# Fitting an antibody to a flavodoxin-like domain

How can one binder satisfy a surface that is both oily and charged? The target, a flavodoxin-like domain-containing protein, presents a mostly helical site where leucines, isoleucines and aromatic rings lie beside acidic and basic side chains. Covering nonpolar groups is generally favorable, but a charged group that loses its surrounding water needs a suitable partner in exchange.

Target sequence: MKILMIGFSKTGNTYMLMDYLKQFNNSIVERRFNITEHIDIDIKEYDLIIVGSNTWGDGKIPKNCKDFIINNATRYNKKWIVFGTGNSIFAHFCRAVDSIKKILNDTDNTVLETFKYEQRFILNDLDNEQERKLDSIIKIISN

The binder is an antibody Fv with a heavy variable domain (VH) and a light one (VL).

Starting design: VH: QVQLVQSGAEVKKPGASVKVSCKAFGYTFTDDYIHWVRQAPGQGLEWVGWIYPGNGNTNYAQKFQGRVTMTRDTSISTAYMELSRLRSDDTAVYYCARQQNVFRPLDIWGQGTMVTVSS VL: DIQMTQSPSSVSASVGDRVTIACRASESIIKLLNWYQQRPGKAPQLLIYAASKLHSGVPSRFSGSGSGTDFTLTINSLQPEDFATYYCQQGLKPSATFGGGTKLEIK

The predicted pose of the binder on its target:
Amino acid sequence: MKILMIGFSKTGNTYMLMDYLKQFNNSIVERRFNITEHIDIDIKEYDLIIVGSNTWGDGKIPKNCKDFIINNATRYNKKWIVFGTGNSIFAHFCRAVDSIKKILNDTDNTVLETFKYEQRFILNDLDNEQERKLDSIIKIISN
Amino acid sequence: QVQLVQSGAEVKKPGASVKVSCKAFGYTFTDDYIHWVRQAPGQGLEWVGWIYPGNGNTNYAQKFQGRVTMTRDTSISTAYMELSRLRSDDTAVYYCARQQNVFRPLDIWGQGTMVTVSS
Amino acid sequence: DIQMTQSPSSVSASVGDRVTIACRASESIIKLLNWYQQRPGKAPQLLIYAASKLHSGVPSRFSGSGSGTDFTLTINSLQPEDFATYYCQQGLKPSATFGGGTKLEIK
Repeated sequence: MKILMIGFSKTGNTYMLMDYLKQFNNSIVERRFNITEHIDIDIKEYDLIIVGSNTWGDGKIPKNCKDFIINNATRYNKKWIVFGTGNSIFAHFCRAVDSIKKILNDTDNTVLETFKYEQRFILNDLDNEQERKLDSIIKIISN
Repeated sequence: QVQLVQSGAEVKKPGASVKVSCKAFGYTFTDDYIHWVRQAPGQGLEWVGWIYPGNGNTNYAQKFQGRVTMTRDTSISTAYMELSRLRSDDTAVYYCARQQNVFRPLDIWGQGTMVTVSS
Repeated sequence: DIQMTQSPSSVSASVGDRVTIACRASESIIKLLNWYQQRPGKAPQLLIYAASKLHSGVPSRFSGSGSGTDFTLTINSLQPEDFATYYCQQGLKPSATFGGGTKLEIK
């Protein structure tokens, strides 16, 4: 199983979870982009796509992340894991995760699991639902 | 009552292989990880690896990579650890232990299987 | 891999004593630190998880504390059944790395 893990972040909060997940499968192909970078990545060769994004302002997906999702989801039928970070002070906590899931569900792509966390990834204070979801992701990606 | 029951003691010559079994009771075998941990005489605990019986995925300690194979038979709720090209320093008690998820401890341990490697 | 260092390697104590055992991780493991008790000739048994949470059925004389890299196990008012070897184990990484153990012997 070929895995692409791609993260979009302004502050690096998305990359903390990527660092953690990578230790469970060293064969994951990893890409990291700032939210302002133009990207043109084709997912044809991958079986599973792990995409991570932060949420800012009114709950929007970064444009480069949205373009990546739409450009590939309209061309391919893949399995996806979607994760993201946000700040619970804002009304639209991790709305980017929900928005990406909706885009993928409106196609023939499959979302296997989602994961949301507060700002920086901190294992210490995961609630039971977060633990279950993260364990589910680890079970999927471990080889 | 949740428990793990392991196969009996083994005596092997250097260069041989050994396969230890671990049968699970009292929980859904495919839901939880099975770890293998060994203990040489008079020594501490050393992690060998884990298997997730739900899909057969494994993770091995680097020291054992290429010599260990972990498998399971979900029809009989049994996990296996096979160690090949045995050497005298593989002499140890081999334990299996359950982990409910990666954030939880090893909460249920098998009784251990003594593997002796001697010429 | 994360290295776990326990001290002391052995300790002699009397029934009724208070004993403290230290465990140090080579990098932060947050609070993902577990303690196990192993009586002679027996398999290890879970004692404490998440640094400070007692496993079901463990007497309240056992306590754990710490976060980051420095952790302790404390046994208040030792009982005869507490003479055993104690292991810490990090739960952050997939490798279940253990400390070297601390043998608690009767004085």

Numbering runs sequentially along each chain, without an antibody numbering scheme. All structures and binding effects here are computed, not measured. Each step makes one or more swaps in the template, meaning the best design up to that point.

## Step 1: VH Tyr52→Glu and Asn57→Ser

Do VH Tyr52→Glu and Asn57→Ser, both in CDR-H2, weaken or strengthen association with the target?

Result: They greatly weaken predicted binding, so the starting design remains the template. There, VH Tyr52 rests against target Lys139, and VH Asn57 hydrogen-bonds to the backbone of target Lys139 and Ser142. The variant cannot be placed reliably on the target, and this pair alone cannot show which swap is responsible.

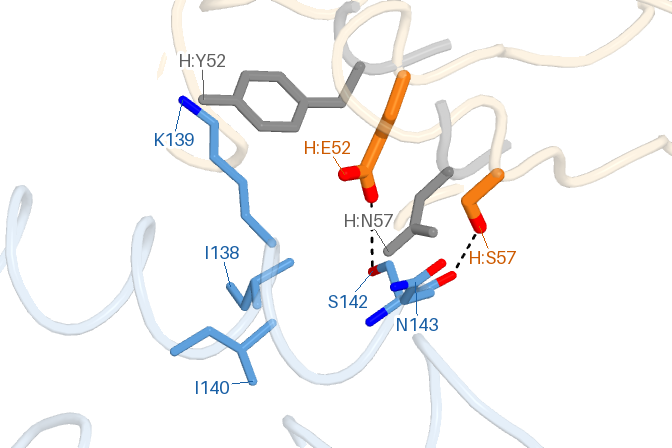
VH Tyr52→Glu and Asn57→Ser, with old side chains in gray, new ones in orange, and target residues including Lys139 and Ser142 in blue. Only one of the repeated predictions is pictured each time, with dashes for its possible hydrogen bonds; the text goes by what most predictions agree on, which may be fewer bonds.

## Step 2: VH Phe103→Tyr

How does VH Phe103→Tyr, in CDR-H3, change binding?

Result: It sharply erodes predicted binding and is dropped. VH Phe103 nestles among target Tyr20, Leu123, Leu126, Glu131 and Leu134. No trustworthy arrangement emerges for tyrosine, but a plausible inference is that its hydroxyl is costly to bury in this largely nonpolar patch.

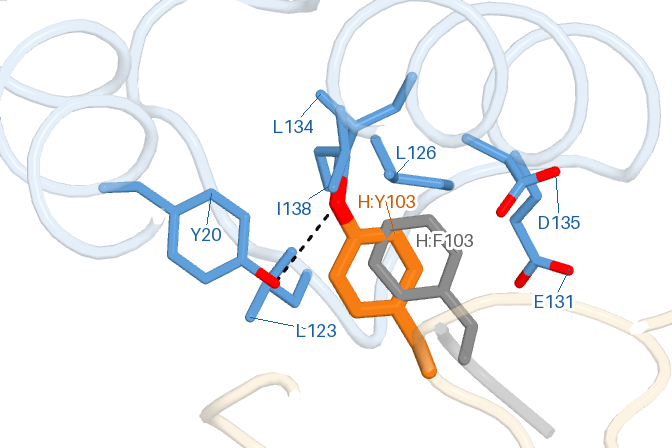
VH Phe103→Tyr, with target residues including Tyr20, Leu123, Leu126 and Leu134.

## Step 3: VH Asn55→Phe

What happens to binding with VH Asn55→Phe in CDR-H2?

Result: It is predicted to go up, and this variant becomes the template. Asparagine hydrogen-bonds to the backbone of target Lys139, whereas phenylalanine lies against target Lys139 and Asn143. The surface covered by the ring apparently more than repays the lost hydrogen bond.

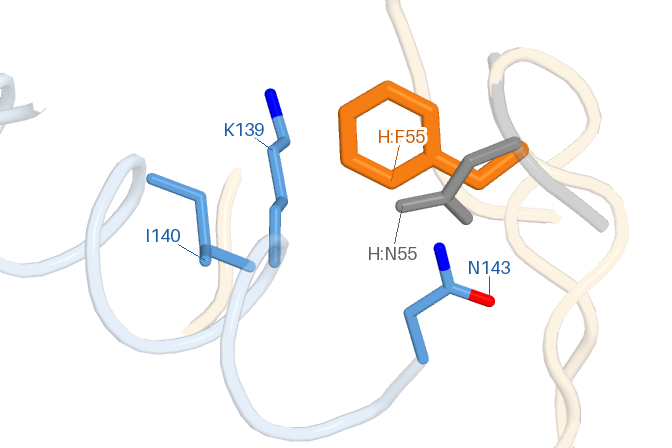
VH Asn55→Phe beside target Lys139, Ile140 and Asn143.

## Step 4: VH Tyr52→Gln and Val102→Asn

If VH Tyr52→Gln in CDR-H2 and Val102→Asn in CDR-H3 are made together, does binding suffer?

Result: Yes, modelled binding suffers badly, and neither swap is kept. In the template, VH Tyr52 contacts target Lys139, while VH Val102 touches target Ile138 and hydrogen-bonds through its backbone to target Asp135. The variant has no dependable bound structure. Both swaps replace good packing groups with polar amides, so either or both could be at fault.

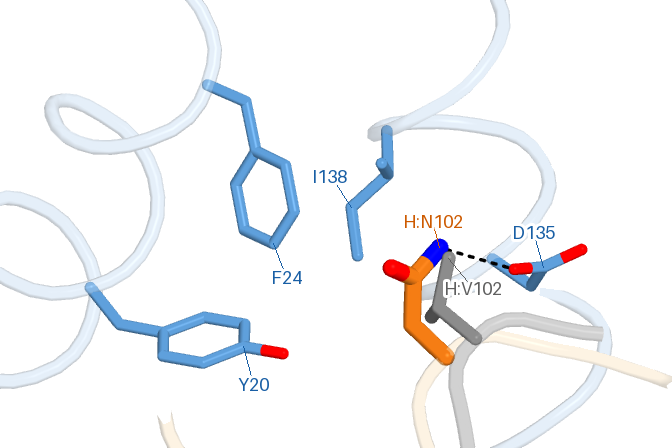
VH Val102→Asn, with target Tyr20, Phe24, Asp135 and Ile138.

## Step 5: VL Ile30→His

Does VL Ile30→His, in CDR-L1, weaken or strengthen the association?

Result: It does neither appreciably in the prediction, so the template stands. Isoleucine contacts target Leu123 and Asn124, while histidine keeps only Asn124. This suggests that reaching the leucine from here is worth little.

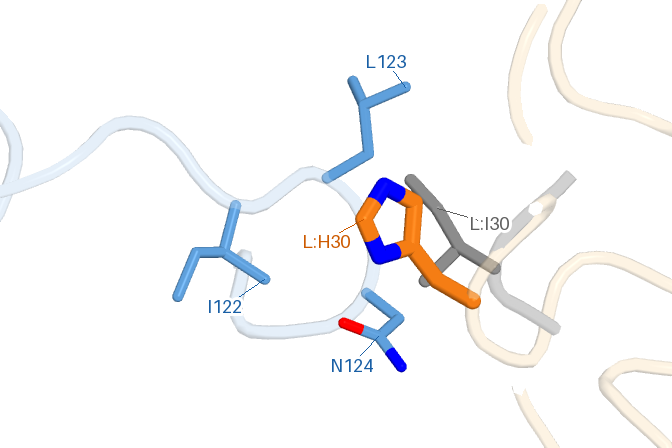
VL Ile30→His near target Ile122, Leu123 and Asn124.

## Step 6: VH Asn57→Ser

How does VH Asn57→Ser on its own change binding?

Result: It leaves computed binding about as is and is not adopted. In this template, asparagine hydrogen-bonds to the backbone of target Ser142 and sits against that residue and Asn143. The shorter serine only grazes them, and VL Lys31 also loses contact with target Asn124. This tolerance points to VH Tyr52→Glu as the likelier cause of the loss in step 1.

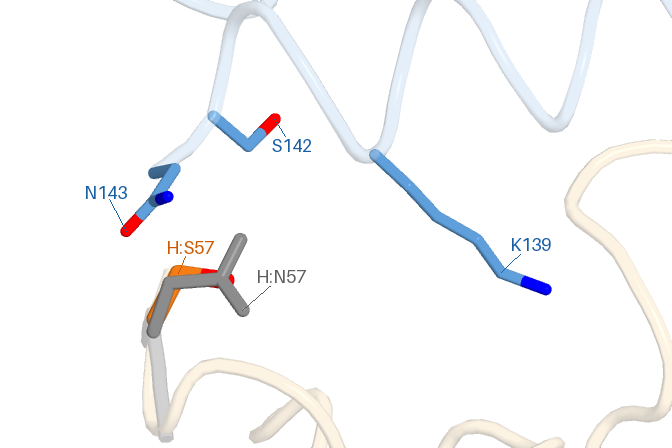
VH Asn57→Ser beside target Lys139, Ser142 and Asn143.

## Step 7: VH Phe55→Asn and Asn101→Arg

What happens to binding when VH Phe55→Asn in CDR-H2 accompanies Asn101→Arg in CDR-H3?

Result: Predicted binding goes up greatly, and both swaps enter the template. VH Asn55 trades the ring's contacts for its original hydrogen bond to the backbone of target Lys139. Where VH Asn101 touches only target Asp135, arginine stretches along target Glu131, Arg132 and Asp135. It forms a salt bridge with Glu131 and hydrogen-bonds to the side chain and backbone of target Asn128. VH Tyr33 and Trp50 gain contacts too, while some others lapse.

Because position 55 reverts, this variant differs from the start only by VH Arg101, which therefore earns the credit. Its long reach and positive tip seem well matched to this acidic stretch of helix.

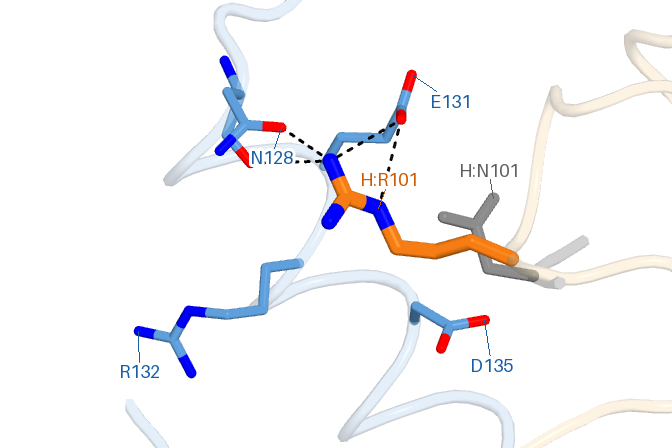
VH Asn101→Arg, with target Asn128, Glu131, Arg132 and Asp135.

## Step 8: VH Arg101→His

If VH Arg101→His is made, does binding suffer?

Result: Yes, predicted binding suffers severely, so arginine stays. The histidine variant gives no credible complex to inspect. Shorter and mostly uncharged at neutral pH, histidine probably cannot reproduce the salt bridge to target Glu131 or the hydrogen bonds to Asn128.

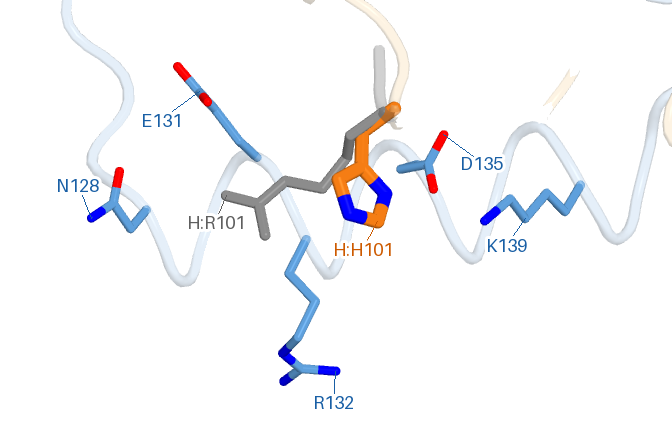
VH Arg101→His, with target residues including Asn128, Glu131 and Asp135.

## Step 9: VH Arg101→Pro

Does VH Arg101→Pro weaken or strengthen the association?

Result: It drastically weakens the modelled association and is discarded. The binder's placement is again uncertain. Proline has neither the charge nor the hydrogen-bond donors that arginine offers target Glu131 and Asn128, and its ring may also distort CDR-H3.

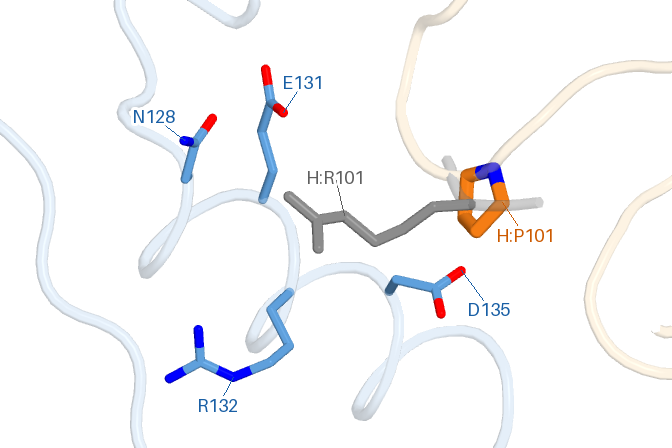
VH Arg101→Pro near target Asn128, Glu131, Arg132 and Asp135.

## Step 10: VL Lys93→Gly

How does VL Lys93→Gly, in CDR-L3, change binding?

Result: It boosts predicted binding and joins the template. Lysine leans on target Gln23, which glycine hardly reaches, so the local contact does not explain the gain. Elsewhere, VH Phe103 regains target Leu123, and VL Ile30 meets target Leu123 and Asn124. Meanwhile, VH Trp50 loses target Ile138, and VH Thr58 loses a backbone hydrogen bond to target Asn143. A small, flexible residue may let the loops settle differently.

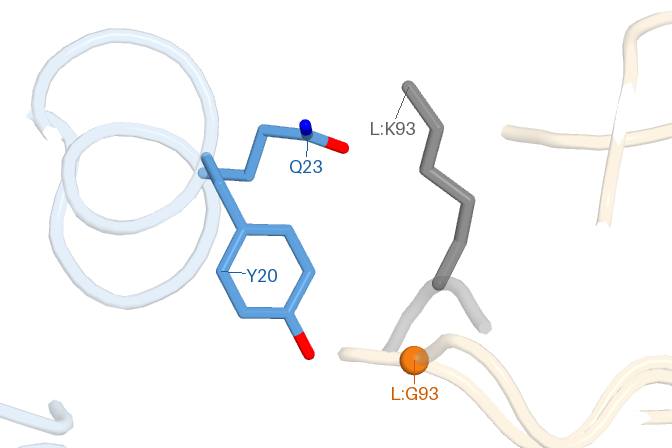
VL Lys93→Gly beside target Tyr20 and Gln23.

## Step 11: VL Ile30→Ser

What happens to binding in the VL Ile30→Ser variant?

Result: It is expected to stay put, and the template keeps isoleucine. Serine gives up the contact with target Asn124 and only brushes Leu123. As with histidine, less contact here seems to cost little.

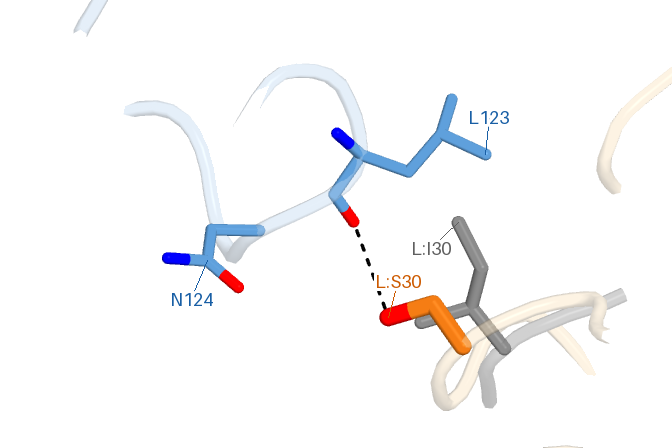
VL Ile30→Ser near target Leu123 and Asn124.

## Step 12: VL Ile30→Phe

If VL Ile30→Phe is made, does binding suffer?

Result: No, computed binding holds steady, and the template is unchanged. Phenylalanine touches target Leu123 and Asn124 as isoleucine does, and VH Phe103 picks up target Leu126. With small, polar and aromatic replacements all faring alike, VL position 30 appears permissive.

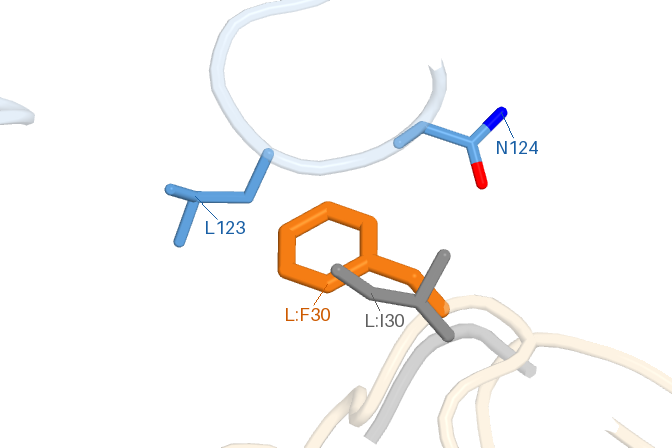
VL Ile30→Phe near target Leu123 and Asn124.

## Step 13: VH Arg104→His

Does VH Arg104→His, in CDR-H3, weaken or strengthen the association?

Result: It does neither, by prediction, and is not carried forward. The salt bridge to target Glu131 becomes a hydrogen bond. That may suffice because VH Arg101 already supplies Glu131 with a positive partner. Compare step 8: the same chemical change can have very different costs at nearby positions.

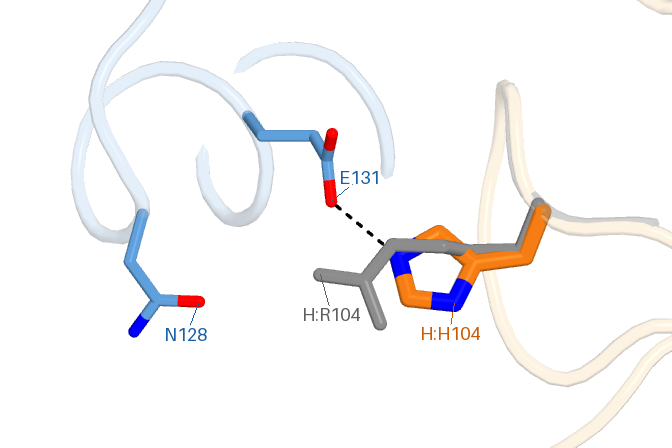
VH Arg104→His beside target Asn128 and Glu131.

## Step 14: VH Asn57→Asp

How does VH Asn57→Asp change binding?

Result: It heavily erodes predicted binding, so asparagine stays. In the current template, asparagine hydrogen-bonds to the backbone of target Lys139, Ile140 and Ser142. Aspartate lies against target Ser142 and Asn143 without those bonds, and VH Trp50 and Arg101 also lose contacts.

Since serine is tolerated in an earlier template, missing hydrogen bonds are probably not the whole explanation. More likely, a negative charge is unwelcome beside the target's backbone carbonyl oxygens.

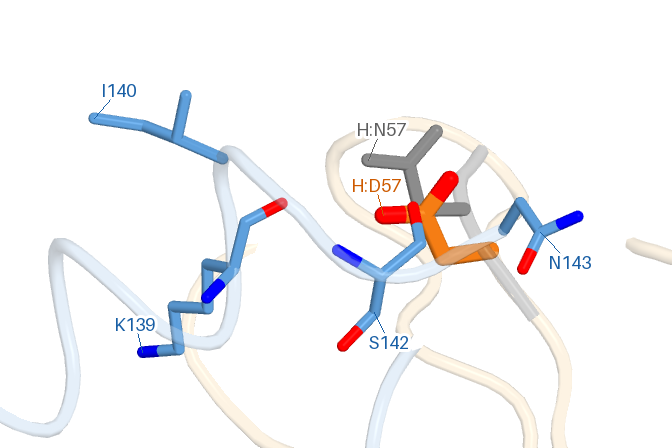
VH Asn57→Asp, with target Lys139, Ile140, Ser142 and Asn143.

## Step 15: VL Pro94→Leu

What happens to binding with VL Pro94→Leu in CDR-L3?

Result: It is predicted to fall steeply, and proline is retained. Proline fits against target Gln23 and Phe24, while leucine keeps only Phe24. VH Asn57 also loses its bond to target Ile140, and new contacts from VH Phe103 and VL Leu32 do not compensate. Proline's compact ring may hold the loop where it can meet both target residues.

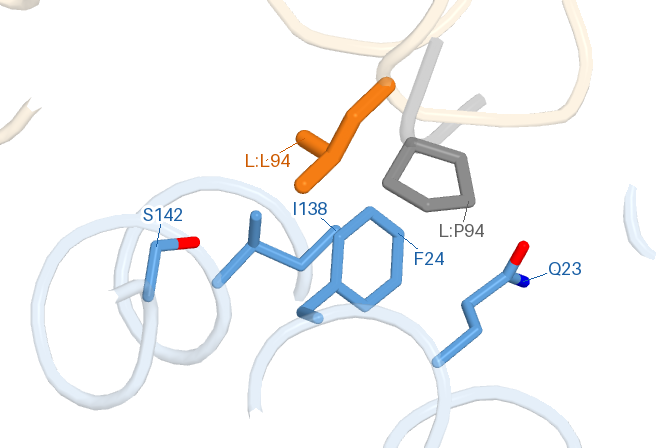
VL Pro94→Leu, with target Gln23, Phe24, Ile138 and Ser142.

## Step 16: VH Phe103→Leu and VL Pro94→Lys

If VH Phe103→Leu and VL Pro94→Lys are combined, does binding suffer?

Result: Yes, modelled binding suffers, and both are set aside. VH Phe103 contacts target Tyr20, Leu123 and Leu134, but leucine reaches only Leu123. VL Lys94 preserves proline's contacts with target Gln23 and Phe24 and adds a hydrogen bond from its backbone to Gln23. Poorer filling of the nonpolar patch could explain the decline, although neither swap is tested alone.

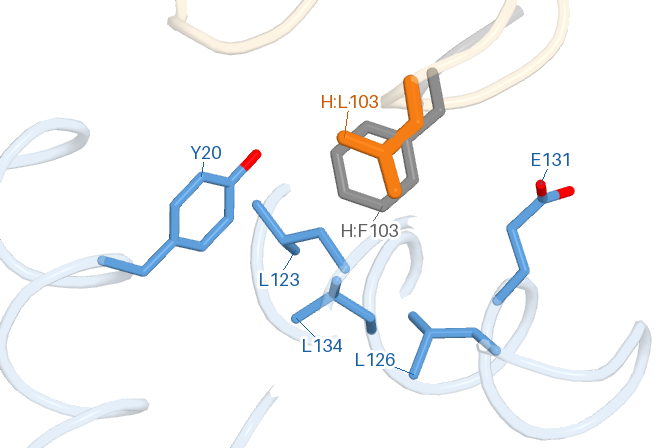
VH Phe103→Leu, with target residues including Tyr20, Leu123 and Leu134.

## Step 17: VH Tyr33→Glu

Does VH Tyr33→Glu, in CDR-H1, weaken or strengthen the association?

Result: It weakens the predicted association, so tyrosine remains. Tyrosine hydrogen-bonds to target Asp135 and lies against both Asp135 and Lys139. Glutamate still touches Lys139, but loses the hydrogen bond and brings a negative charge close to Asp135, which probably repels it.

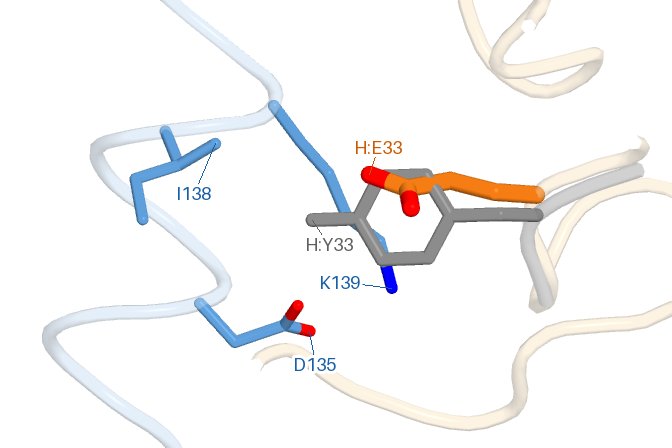
VH Tyr33→Glu beside target Asp135, Ile138 and Lys139.

## What this target wants from a binder

The best design overall is the template from step 10, which differs from the start by VH Asn101→Arg and VL Lys93→Gly. It is predicted to bind far better than the start, and its interface is modelled with confidence.

Final design: VH: QVQLVQSGAEVKKPGASVKVSCKAFGYTFTDDYIHWVRQAPGQGLEWVGWIYPGNGNTNYAQKFQGRVTMTRDTSISTAYMELSRLRSDDTAVYYCARQQRVFRPLDIWGQGTMVTVSS VL: DIQMTQSPSSVSASVGDRVTIACRASESIIKLLNWYQQRPGKAPQLLIYAASKLHSGVPSRFSGSGSGTDFTLTINSLQPEDFATYYCQQGLGPSATFGGGTKLEIK

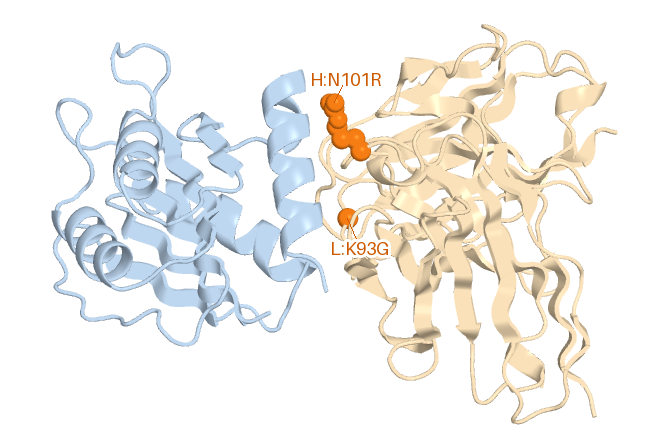
The whole final complex, with the target in pale blue, the binder in pale orange, and side chains that differ from the start as orange spheres.

The predictions favor an interface centered on CDR-H3. VH position 101 calls for arginine, long and positive, to reach target Asn128 and Glu131. VH position 103 does best with phenylalanine, an aromatic ring without a hydroxyl, against target Tyr20, Leu123 and Leu134.

Around that center, they favor VH Tyr33 as a hydrogen-bond partner for target Asp135, a neutral polar residue at VH position 57, and VL Gly93 followed by Pro94 beside target Gln23 and Phe24. VH Tyr52 and Val102 are sensible to keep for their packing, though they are only changed in paired swaps. Phenylalanine at VH position 55 helps the starting design but is untested alongside Arg101. VL position 30 accepts varied side chains, and VH position 104 tolerates histidine.

The predictions argue against acidic side chains at VH positions 33 and 57, and probably 52. They also disfavor histidine or proline at VH position 101, tyrosine at VH position 103, and leucine at VL position 94.